# Side-chain substitutions in a minibinder for profilin

The target is profilin from Tribonema minus.

Target sequence: MSWDAYISTQLTASGVICQAAILGKADMQIYAQEGGFALYPSYQANVTKEDGTEGVETIDEVSEMLAFFTSGGTKMPKFGIRMNQVKYQLLKQAEGPLLYLKCSTGGACVAATNALVIVGIYKGAGNEAQTMQVHCNATVEALADYLRQSGW

Starting binder sequence: GPPPPRFGGRRFLTEETLRKNLERQGVDAEELYRIVREMIREMRYRPKDPAMEEFLKELLELLKEIVEEEEQ

Co-folded model of the target and the binder:
């Protein structure tokens, strides 16, 4: 049994979650992914800077997410939560940390366990997006709960 | 990476996990049940998508259980 089997059977099997990953929390290394999920350590994006001005900054998704999870969910990424070069709006943060996320084309759920970070991403709009978000959130949470109980 | 635990192929999404999730999101289970039921009906008029159809039916069964428990 491999981490890939967890993704294919528990996260992407329904076709709702189209990108998924299981990462090591300590280093944000990808143990398994589907759909082309990646964290990008260097790219430029237009952002609102700390002084309120607009400008270009270099984004390091790996370092920002690593800092976020190693802080227990308190050190927020400087220029928003970003994965696969997509910026997400935080809908809710709960214990774990657990993140419910939305973007213009879909959404995501990210859940931390003791040793892992589990990511599910969907794409959709309208009434379908609400149902997809509920499924994505519940599915990622269920896998995280199981892996926590299994010692991860 | 390190080897994962074995899990025997069972599905981890459950009524309990879904109920917790709906409470966190502030989503009414009965309202979502009606939406999903209508989406399943509408699939008869769309290109076939077996994975989406199975997802919606599974979600509908979990929602039905939650709604029926709330009526007791």
């Amino acid at each position: 049994m491999s981490w890939d089997a967890y993704i294919s059977t528990q996260l992407t099997a329904s076709g709702v979650i189209c990108q998924a990953a299981i990462l090591g929390k300590a280093d944000m290394q990808i143990y398994a992914q589907e759909g082309g999920f990646a964290l990008y350590p260097s790219y430029q994006a237009n952002v609102t800077k700390e002084d309120g001005t607009e400008g270009v900054e270099t984004i390091d998704e790996v370092s920002e997410m690593l800092a976020f999870f190693t802080s227990g969910g308190t050190k927020m990424p400087k220029f928003g939560i970003r994965m696969n070069q997509v910026k997400y709006q935080l809908l809710k943060q709960a214990e774990g940390p657990l993140l419910y996320l939305k973007c213009s084309t879909g959404g995501a759920c990210v859940a931390a366990t003791n040793a892992l970070v589990i990511v599910g991403i969907y794409k959709g709009a309208g009434n379908e997006a609400q149902t997809m978000q509920v499924h994505c959130n519940a599915t990622v949470e269920a896998l995280a709960d199981y892996l926590r109980q299994s010692g991860w | 990476g390190p080897p994962p635990p074995r899990f025997g192929g069972r599905r981890f999404l459950t009524e309990e996990t879904l109920r917790k999730n709906l409470e966190r999101q502030g989503v009414d289970a009965e309202e979502l049940y009606r939406i999903v039921r209508e989406m399943i009906r509408e699939m008869r008029y769309r290109p076939k998508d077996p994975a989406m159809e199975e997802f919606l039916k599974e979600l509908l069964e979990l929602l039905k259980e939650i709604v029926e428990e709330e009526e007791q």

All structures here were predicted, and every verdict on binding was computed from their interfaces rather than measured.

## Variant 1

With p.Phe12Tyr + p.Arg24Lys + p.Val36Pro, the binder underperformed the starting design, the first baseline, in silico. Its placement on the target was too uncertain to read new contacts. In the baseline, the binder's loop residue Phe12 lay against target Tyr6, Gln10, Ala142, Leu143 and Tyr146, while Arg24 in helix 1 formed a salt bridge with target Glu141. Proline may have disrupted helix 2, but the effects could not be separated.

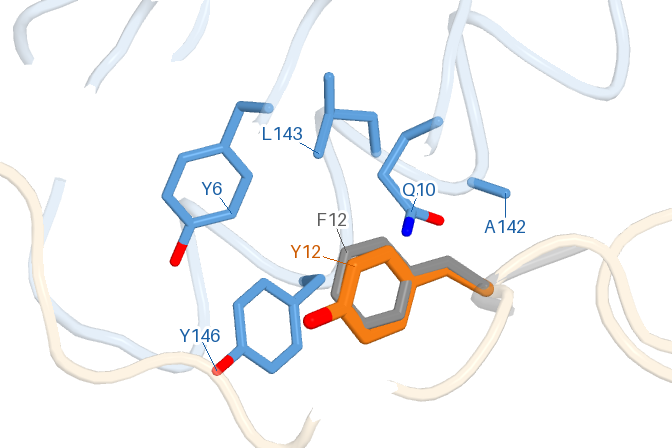
The p.Phe12Tyr site with target Tyr6, Gln10, Ala142, Leu143 and Tyr146, with the old side chain gray, the new one orange and target residues blue. Each close-up shows one of several predicted models, with close polar atoms joined by dashes; the text goes by what most predictions agree on, which may be fewer bonds.

## Variant 2

The loop substitutions p.Phe7Leu + p.Phe12Trp + p.Leu13Phe left predicted binding about the same. Leu7 kept contact with target Met1, Tyr6 and Tyr146 and added Gln10. Trp12 retained most of phenylalanine's partners, and Phe13 still rested on target Ala138. The loop apparently accommodated other hydrophobic shapes.

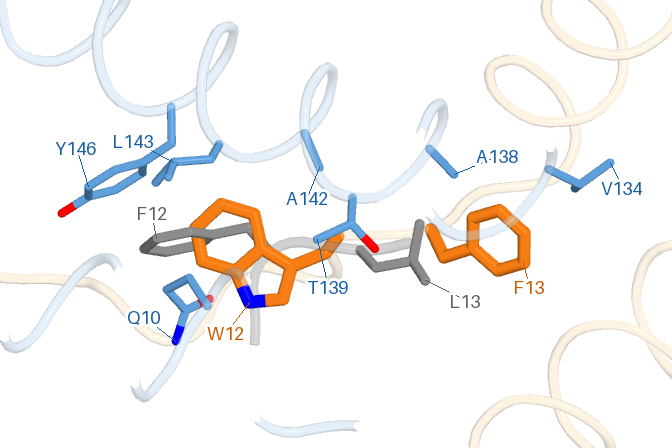
The p.Phe12Trp + p.Leu13Phe sites with target Gln10, Ala138, Ala142, Leu143 and Tyr146.

## Variant 3

In silico, p.Arg6Glu + p.Arg24Ser + p.Val36Ile matched the baseline. Loop position 6 bonded to target Tyr146 through its backbone, which plausibly explained why charge reversal was tolerated. Ser24 gave up the salt bridge to target Glu141 but hydrogen-bonded to Lys92 and Tyr100, and Ile36 in helix 2 settled against target Thr131.

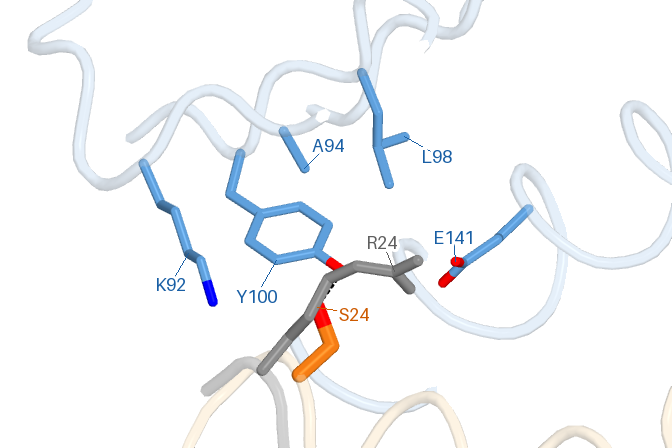
The p.Arg24Ser site with target Lys92, Leu98, Tyr100 and Glu141.

## Variant 4

Combining p.Phe12Met + p.Gln25Thr + p.Val36Ser made little difference to predicted binding. Met12 touched only Ala142 of the target. In helix 1, the shorter Thr25 kept target Tyr100 but lost Val134 and the hydrogen bond to Asn137. Ser36, like valine, only grazed target Thr131.

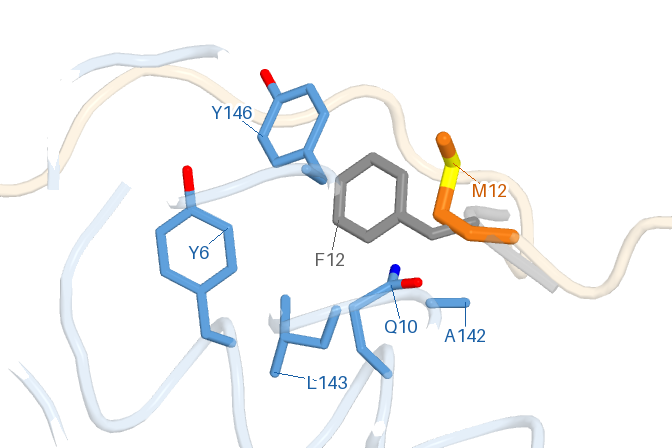
The p.Phe12Met site with target Tyr6, Gln10, Ala142, Leu143 and Tyr146.

## Variant 5

On its own, p.Phe12Met was expected to give a much stronger binder, and it became the baseline. Met12 now lay against target Gln10, Ala142, Leu143 and Tyr146 and retained the backbone hydrogen bond to Gln10. A flexible side chain may have fitted between these helices more comfortably than phenylalanine, although the similar contacts did not explain so large a gain. The accompanying substitutions in variant 4 had presumably masked the benefit.

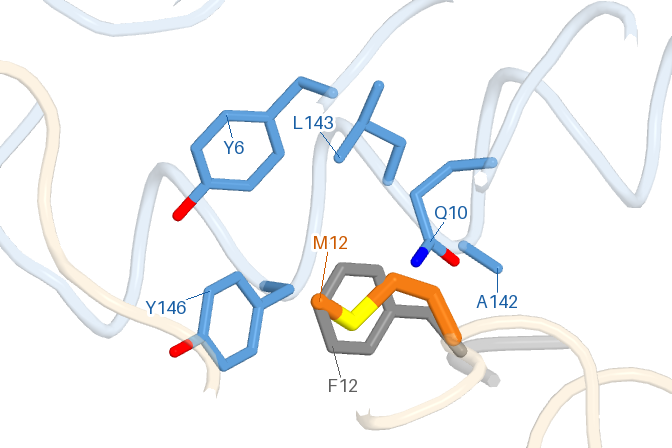
The p.Phe12Met site among target Tyr6, Gln10, Ala142, Leu143 and Tyr146.

## Variant 6

The variant p.Leu13Val + p.Gln25Met + p.Leu32Phe underperformed by a wide margin in silico. Val13 stayed on target Ala138. Met25 lost glutamine's hydrogen bonds to target Val134 and Asn137 and lay against Leu91, Tyr100 and Gln133, while Phe32 in helix 2 pressed on target Gln130, Thr131 and Val134. The binder's loop also lost backbone hydrogen bonds to target Gln10, so the added bulk may have shifted the pose.

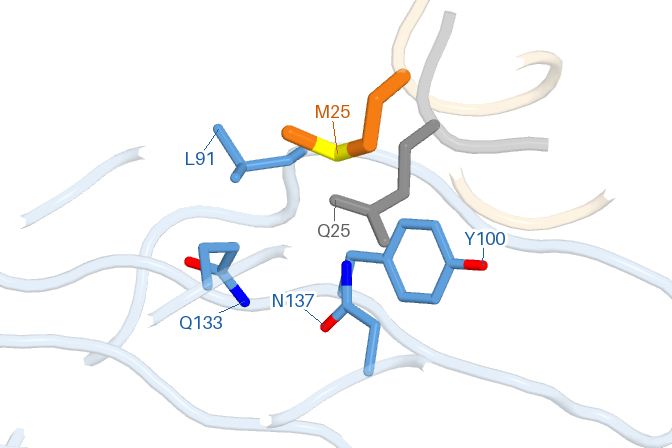
The p.Gln25Met site with target Leu91, Tyr100, Gln133 and Asn137, the old binder superposed on the new pose.

## Variant 7

With p.Phe7Thr + p.Asn21Gln + p.Met52His, a far weaker binder was expected. No reliable placement emerged. Previously, Phe7 had covered target Met1, Tyr6, Thr9 and Tyr146, Asn21 in helix 1 had hydrogen-bonded to the backbone of target Ala138, and Met52 in helix 3 had touched target Glu128 and Met132. Making positions 7 and 52 polar may have cost hydrophobic packing in separate regions at once.

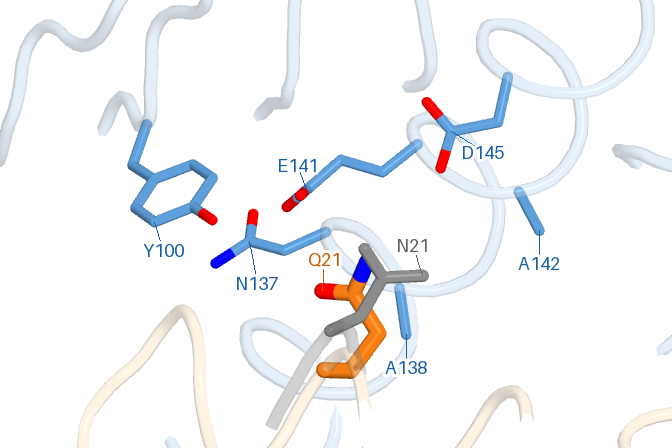
The p.Asn21Gln site with target Tyr100, Asn137, Ala138 and Glu141, the variant superposed on the earlier pose.

## Variant 8

Introducing p.Pro5Leu + p.Phe7Asp + p.Met39Gln made the design underperform heavily in silico. Loop residue Pro5 had nestled against target Tyr6, Leu147, Ser150 and Trp152, with a backbone hydrogen bond to Tyr6; Leu5 instead met Met1, Tyr6 and Gln10. Asp7 made no lasting contact, as might be expected of a charge facing a largely hydrophobic patch. Gln39 in helix 2 hydrogen-bonded to target Asn127 and Thr131, apparently without compensating.

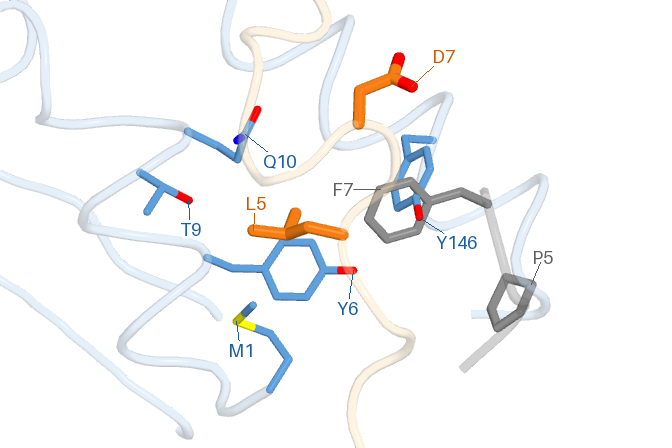
The p.Pro5Leu + p.Phe7Asp sites with target Met1, Tyr6, Gln10 and Tyr146, the old binder superposed on the new pose.

## Variant 9

A much weaker binder was also expected from p.Pro4Tyr + p.Glu42Ala + p.Phe55Val. Tyr4 in the loop touched target Met1 and Ser2 but lost proline's contacts with Trp3 and Tyr6. Position 42 in helix 2 stayed clear of the target. In helix 3, Val55 kept target Val16 and His135 and gained Ser14, but no longer reached Thr131 or Met132. Either loss of packing could have mattered.

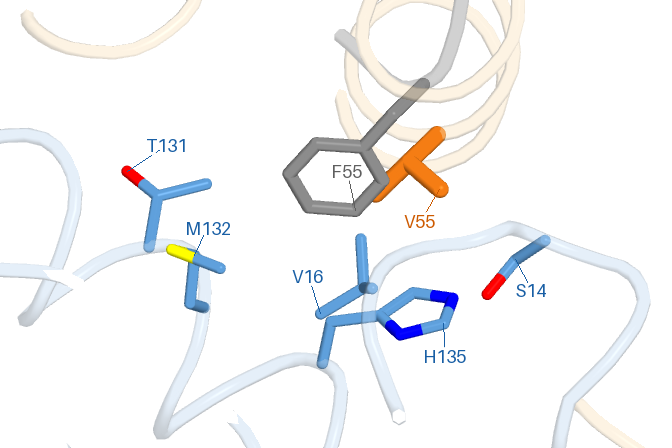
The p.Phe55Val site with target Ser14, Val16, Thr131, Met132 and His135.

## Variant 10

The combination p.Asn21Val + p.Gln25Met + p.Met39Trp outperformed the baseline in silico and replaced it. Asn21 had engaged only target Ala138, whereas Val21 fitted against Tyr100, Val134, Asn137 and Ala138. Beside it, Met25 covered target Tyr100, Gln133 and Val134, and Trp39 added target Met132 to methionine's contacts with Glu128 and Thr131. Broader nonpolar packing seemed to outweigh the lost hydrogen bonds. Met25 had also appeared in variant 6, so the credit belonged to the combination.

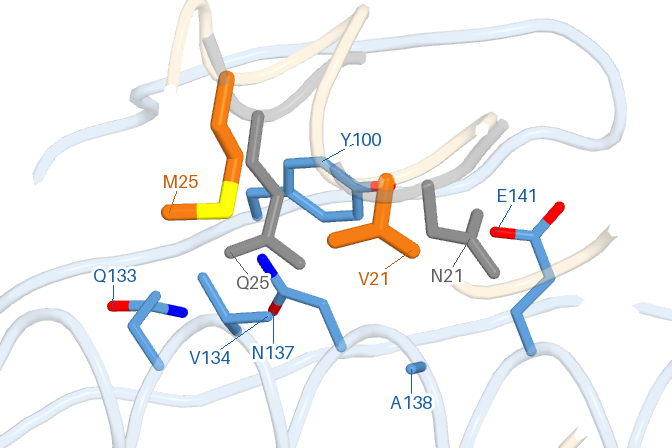
The p.Gln25Met + p.Asn21Val sites with target Tyr100, Gln133, Val134, Asn137 and Ala138, the old binder superposed on the new pose.

## Variant 11

Predicted binding held level with p.Arg6Ile + p.Met12His + p.Ile35Val. His12 lost methionine's steady contacts, but Ile6 moved onto target Tyr6, Gln10 and Tyr146, all former partners of Met12. The rearranged loop may thus have covered part of the same surface with another residue. Position 35 in helix 2 remained peripheral.

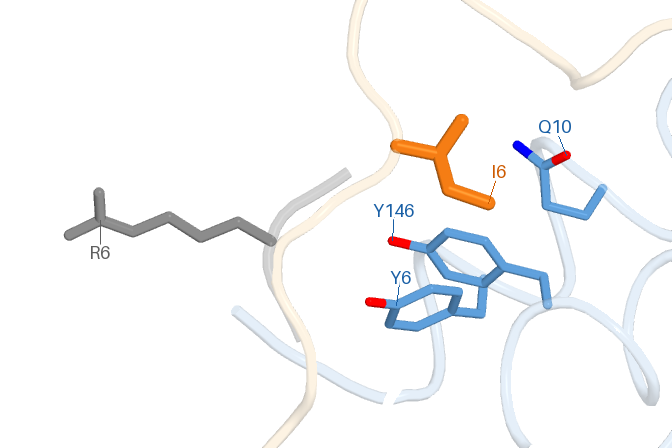
The p.Arg6Ile site with target Tyr6, Gln10 and Tyr146, the old binder superposed on the new pose.

## Variant 12

The single substitution p.Leu32Phe was expected to make a weaker binder. The ring touched the same target residues as leucine, Thr131 and Val134. Elsewhere, binder Met12 lost target Ala142, Trp39 lost target Met132, and Met52 lost its backbone hydrogen bond to target Ser14. In this setting, extra bulk on helix 2 may have nudged other contacts out of place.

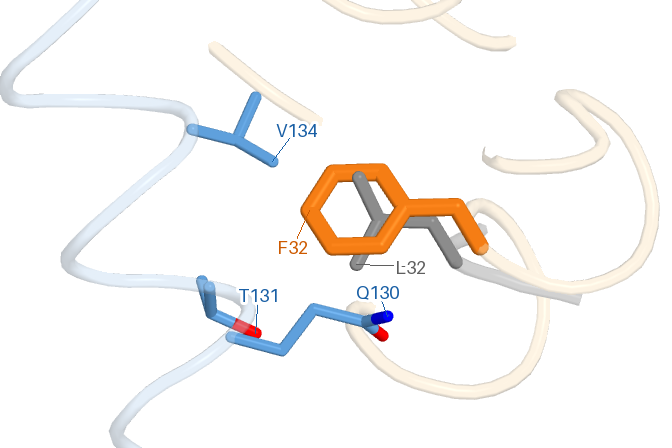
The p.Leu32Phe site with target Gln130, Thr131 and Val134.

## Variant 13

With p.Met12Ile, the design ran even with the baseline in silico. Ile12 kept target Ala142, Leu143 and Tyr146 while releasing Tyr6 and Gln10. This suggested that an aliphatic side chain on that helical patch was sufficient, with no special need for sulfur.

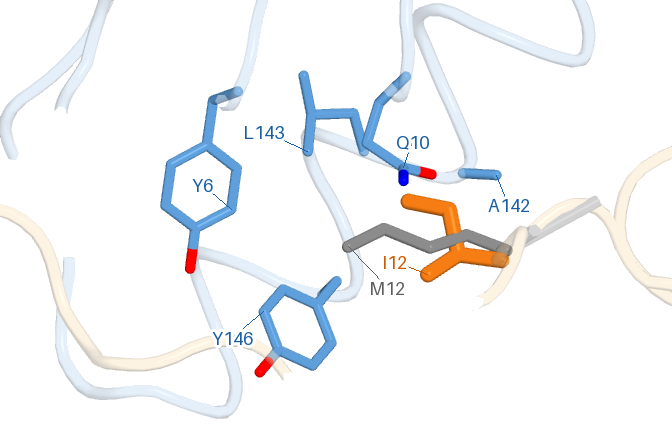
The p.Met12Ile site with target Tyr6, Gln10, Ala142, Leu143 and Tyr146.

## Variant 14

No clear change in predicted binding followed p.Arg10Lys + p.Leu13Phe + p.Phe55Lys. Loop position 10 contributed little contact in either form. Phe13 spread from target Ala138 onto His135 and Thr139, while Lys55 kept target Ser14 but lost Ala13. Gains and losses may have cancelled.

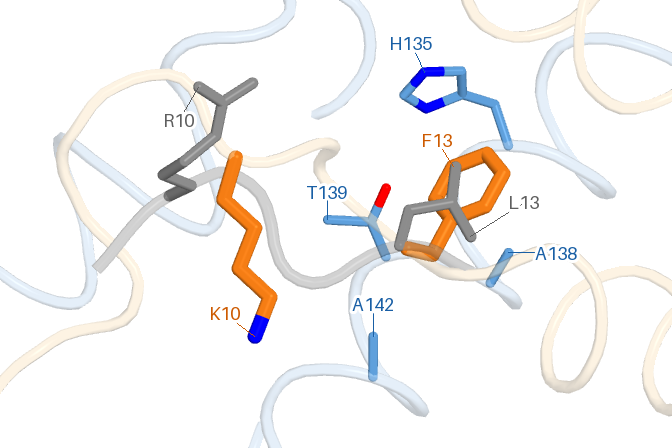
The p.Leu13Phe + p.Arg10Lys sites with target His135, Ala138, Thr139 and Ala142.

## Variant 15

The loop variant p.Pro3Ala + p.Pro4Met + p.Arg6Asn performed much like the baseline in silico. Position 3 remained marginal, and Asn6 lost the backbone hydrogen bond to target Tyr146. Unlike the earlier tyrosine, Met4 preserved contact with target Ser2, Trp3 and Tyr6 while adding Met1, suggesting that this packing mattered more than proline itself.

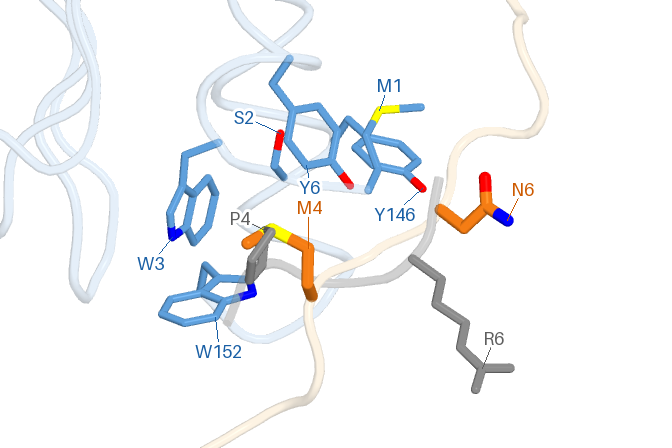
The p.Pro4Met + p.Arg6Asn sites with target Met1, Ser2, Trp3, Tyr6 and Tyr146.

## Variant 16

In helix 3, p.Met52Leu + p.Phe55Met + p.Leu59Met was expected to give a stronger binder, and all three were carried forward. Leu52 largely withdrew from target Ser14 and Val16. Met55, however, reached target Ser14, Val16 and His135, where phenylalanine had touched Ala13 and Ser14. Met59 extended onto target Thr131, Val134 and His135, where leucine had only brushed Thr131. Long, flexible side chains probably followed this surface better, though no substitution was tested alone.

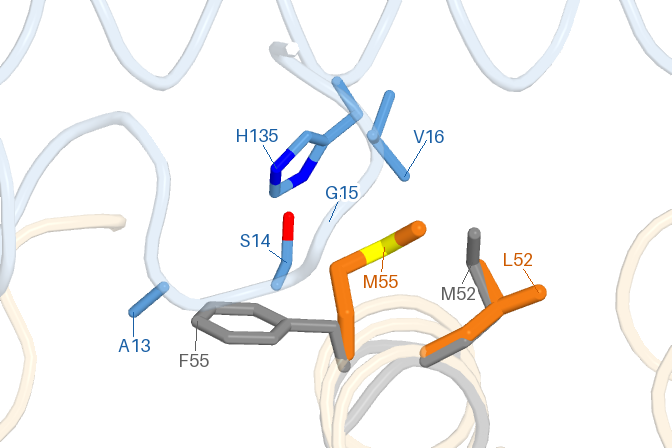
The p.Phe55Met + p.Met52Leu sites with target Ala13, Ser14, Val16 and His135.

## Variant 17

Against this baseline, p.Leu13Val + p.Leu32Phe + p.Glu42Arg was a tie in silico. Val13 kept target Ala138, and Phe32 added target Gln130. Arg42 formed a salt bridge with target Glu128, but binder Arg46 lost its own to that residue, and binder Lys20 lost one to target Asp145. The earlier penalty for Phe32 was either offset or dependent on its surroundings.

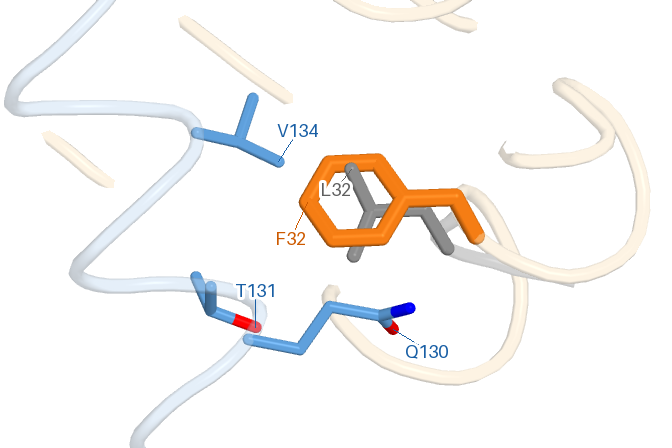
The p.Leu32Phe site beside target Gln130, Thr131 and Val134.

## Variant 18

The substitution p.Val27Ile left predicted binding essentially unchanged. In the loop after helix 1, both side chains touched only target Gln130, so the extra carbon apparently found nothing further to cover.

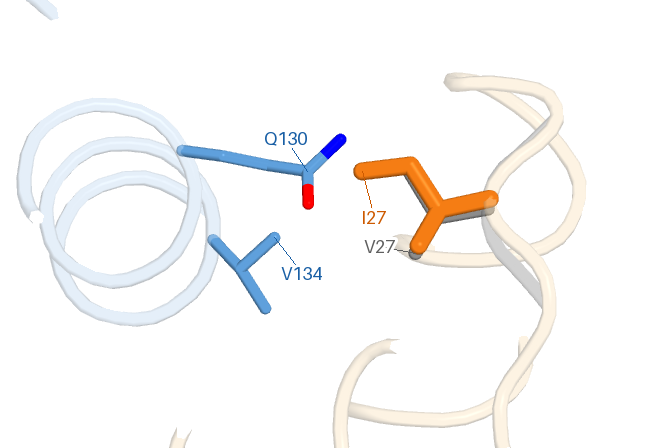
The p.Val27Ile site with target Gln130 and Val134.

## The final design and the target's preferences

Variant 16 was the best overall, carrying p.Phe12Met + p.Asn21Val + p.Gln25Met + p.Met39Trp + p.Met52Leu + p.Phe55Met + p.Leu59Met. It far outperformed the starting design in silico, with a confidently predicted interface.

Final binder sequence: GPPPPRFGGRRMLTEETLRKVLERMGVDAEELYRIVREWIREMRYRPKDPALEEMLKEMLELLKEIVEEEEQ

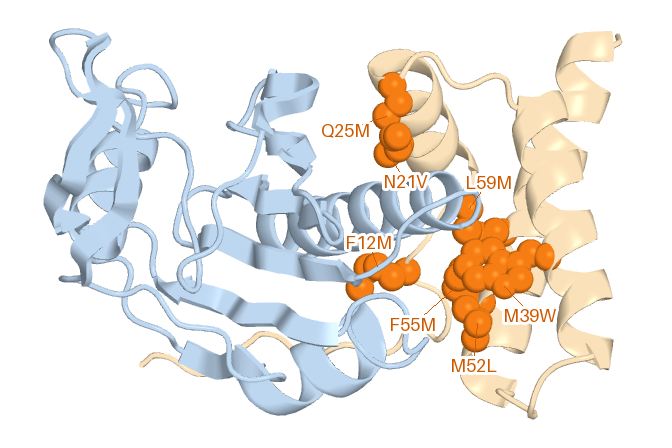
The final complex, with the target pale blue, the binder pale orange and side chains that differ from the start as orange spheres.

The predictions favored a hydrophobic binder loop across the target's terminal helices: Pro4 on target Trp3 and Tyr6, Pro5 on Tyr6, Leu147 and Trp152, and phenylalanine or leucine at 7 on Tyr6 and Tyr146. The best-isolated preference was methionine at binder position 12, against target Ala142, Leu143 and Tyr146, with isoleucine serving about as well.

On the binder's helices, they favored nonpolar side chains introduced in groups: Val21 and Met25 around target Tyr100 and Val134, Trp39 over Thr131 and Met132, and Met55 and Met59 around His135. Binder Lys20, Arg24 and Arg46 supplied salt bridges to target Glu141, Asp145 and Glu128, although exchanging such pairings brought no gain.

Phenylalanine at binder position 32 was best avoided, having underperformed alone and never appeared in an improvement. On the weaker evidence of combined substitutions, the predictions also disfavored polar residues at 7, replacing Pro5, tyrosine at 4, valine at 55 and proline within helix 2.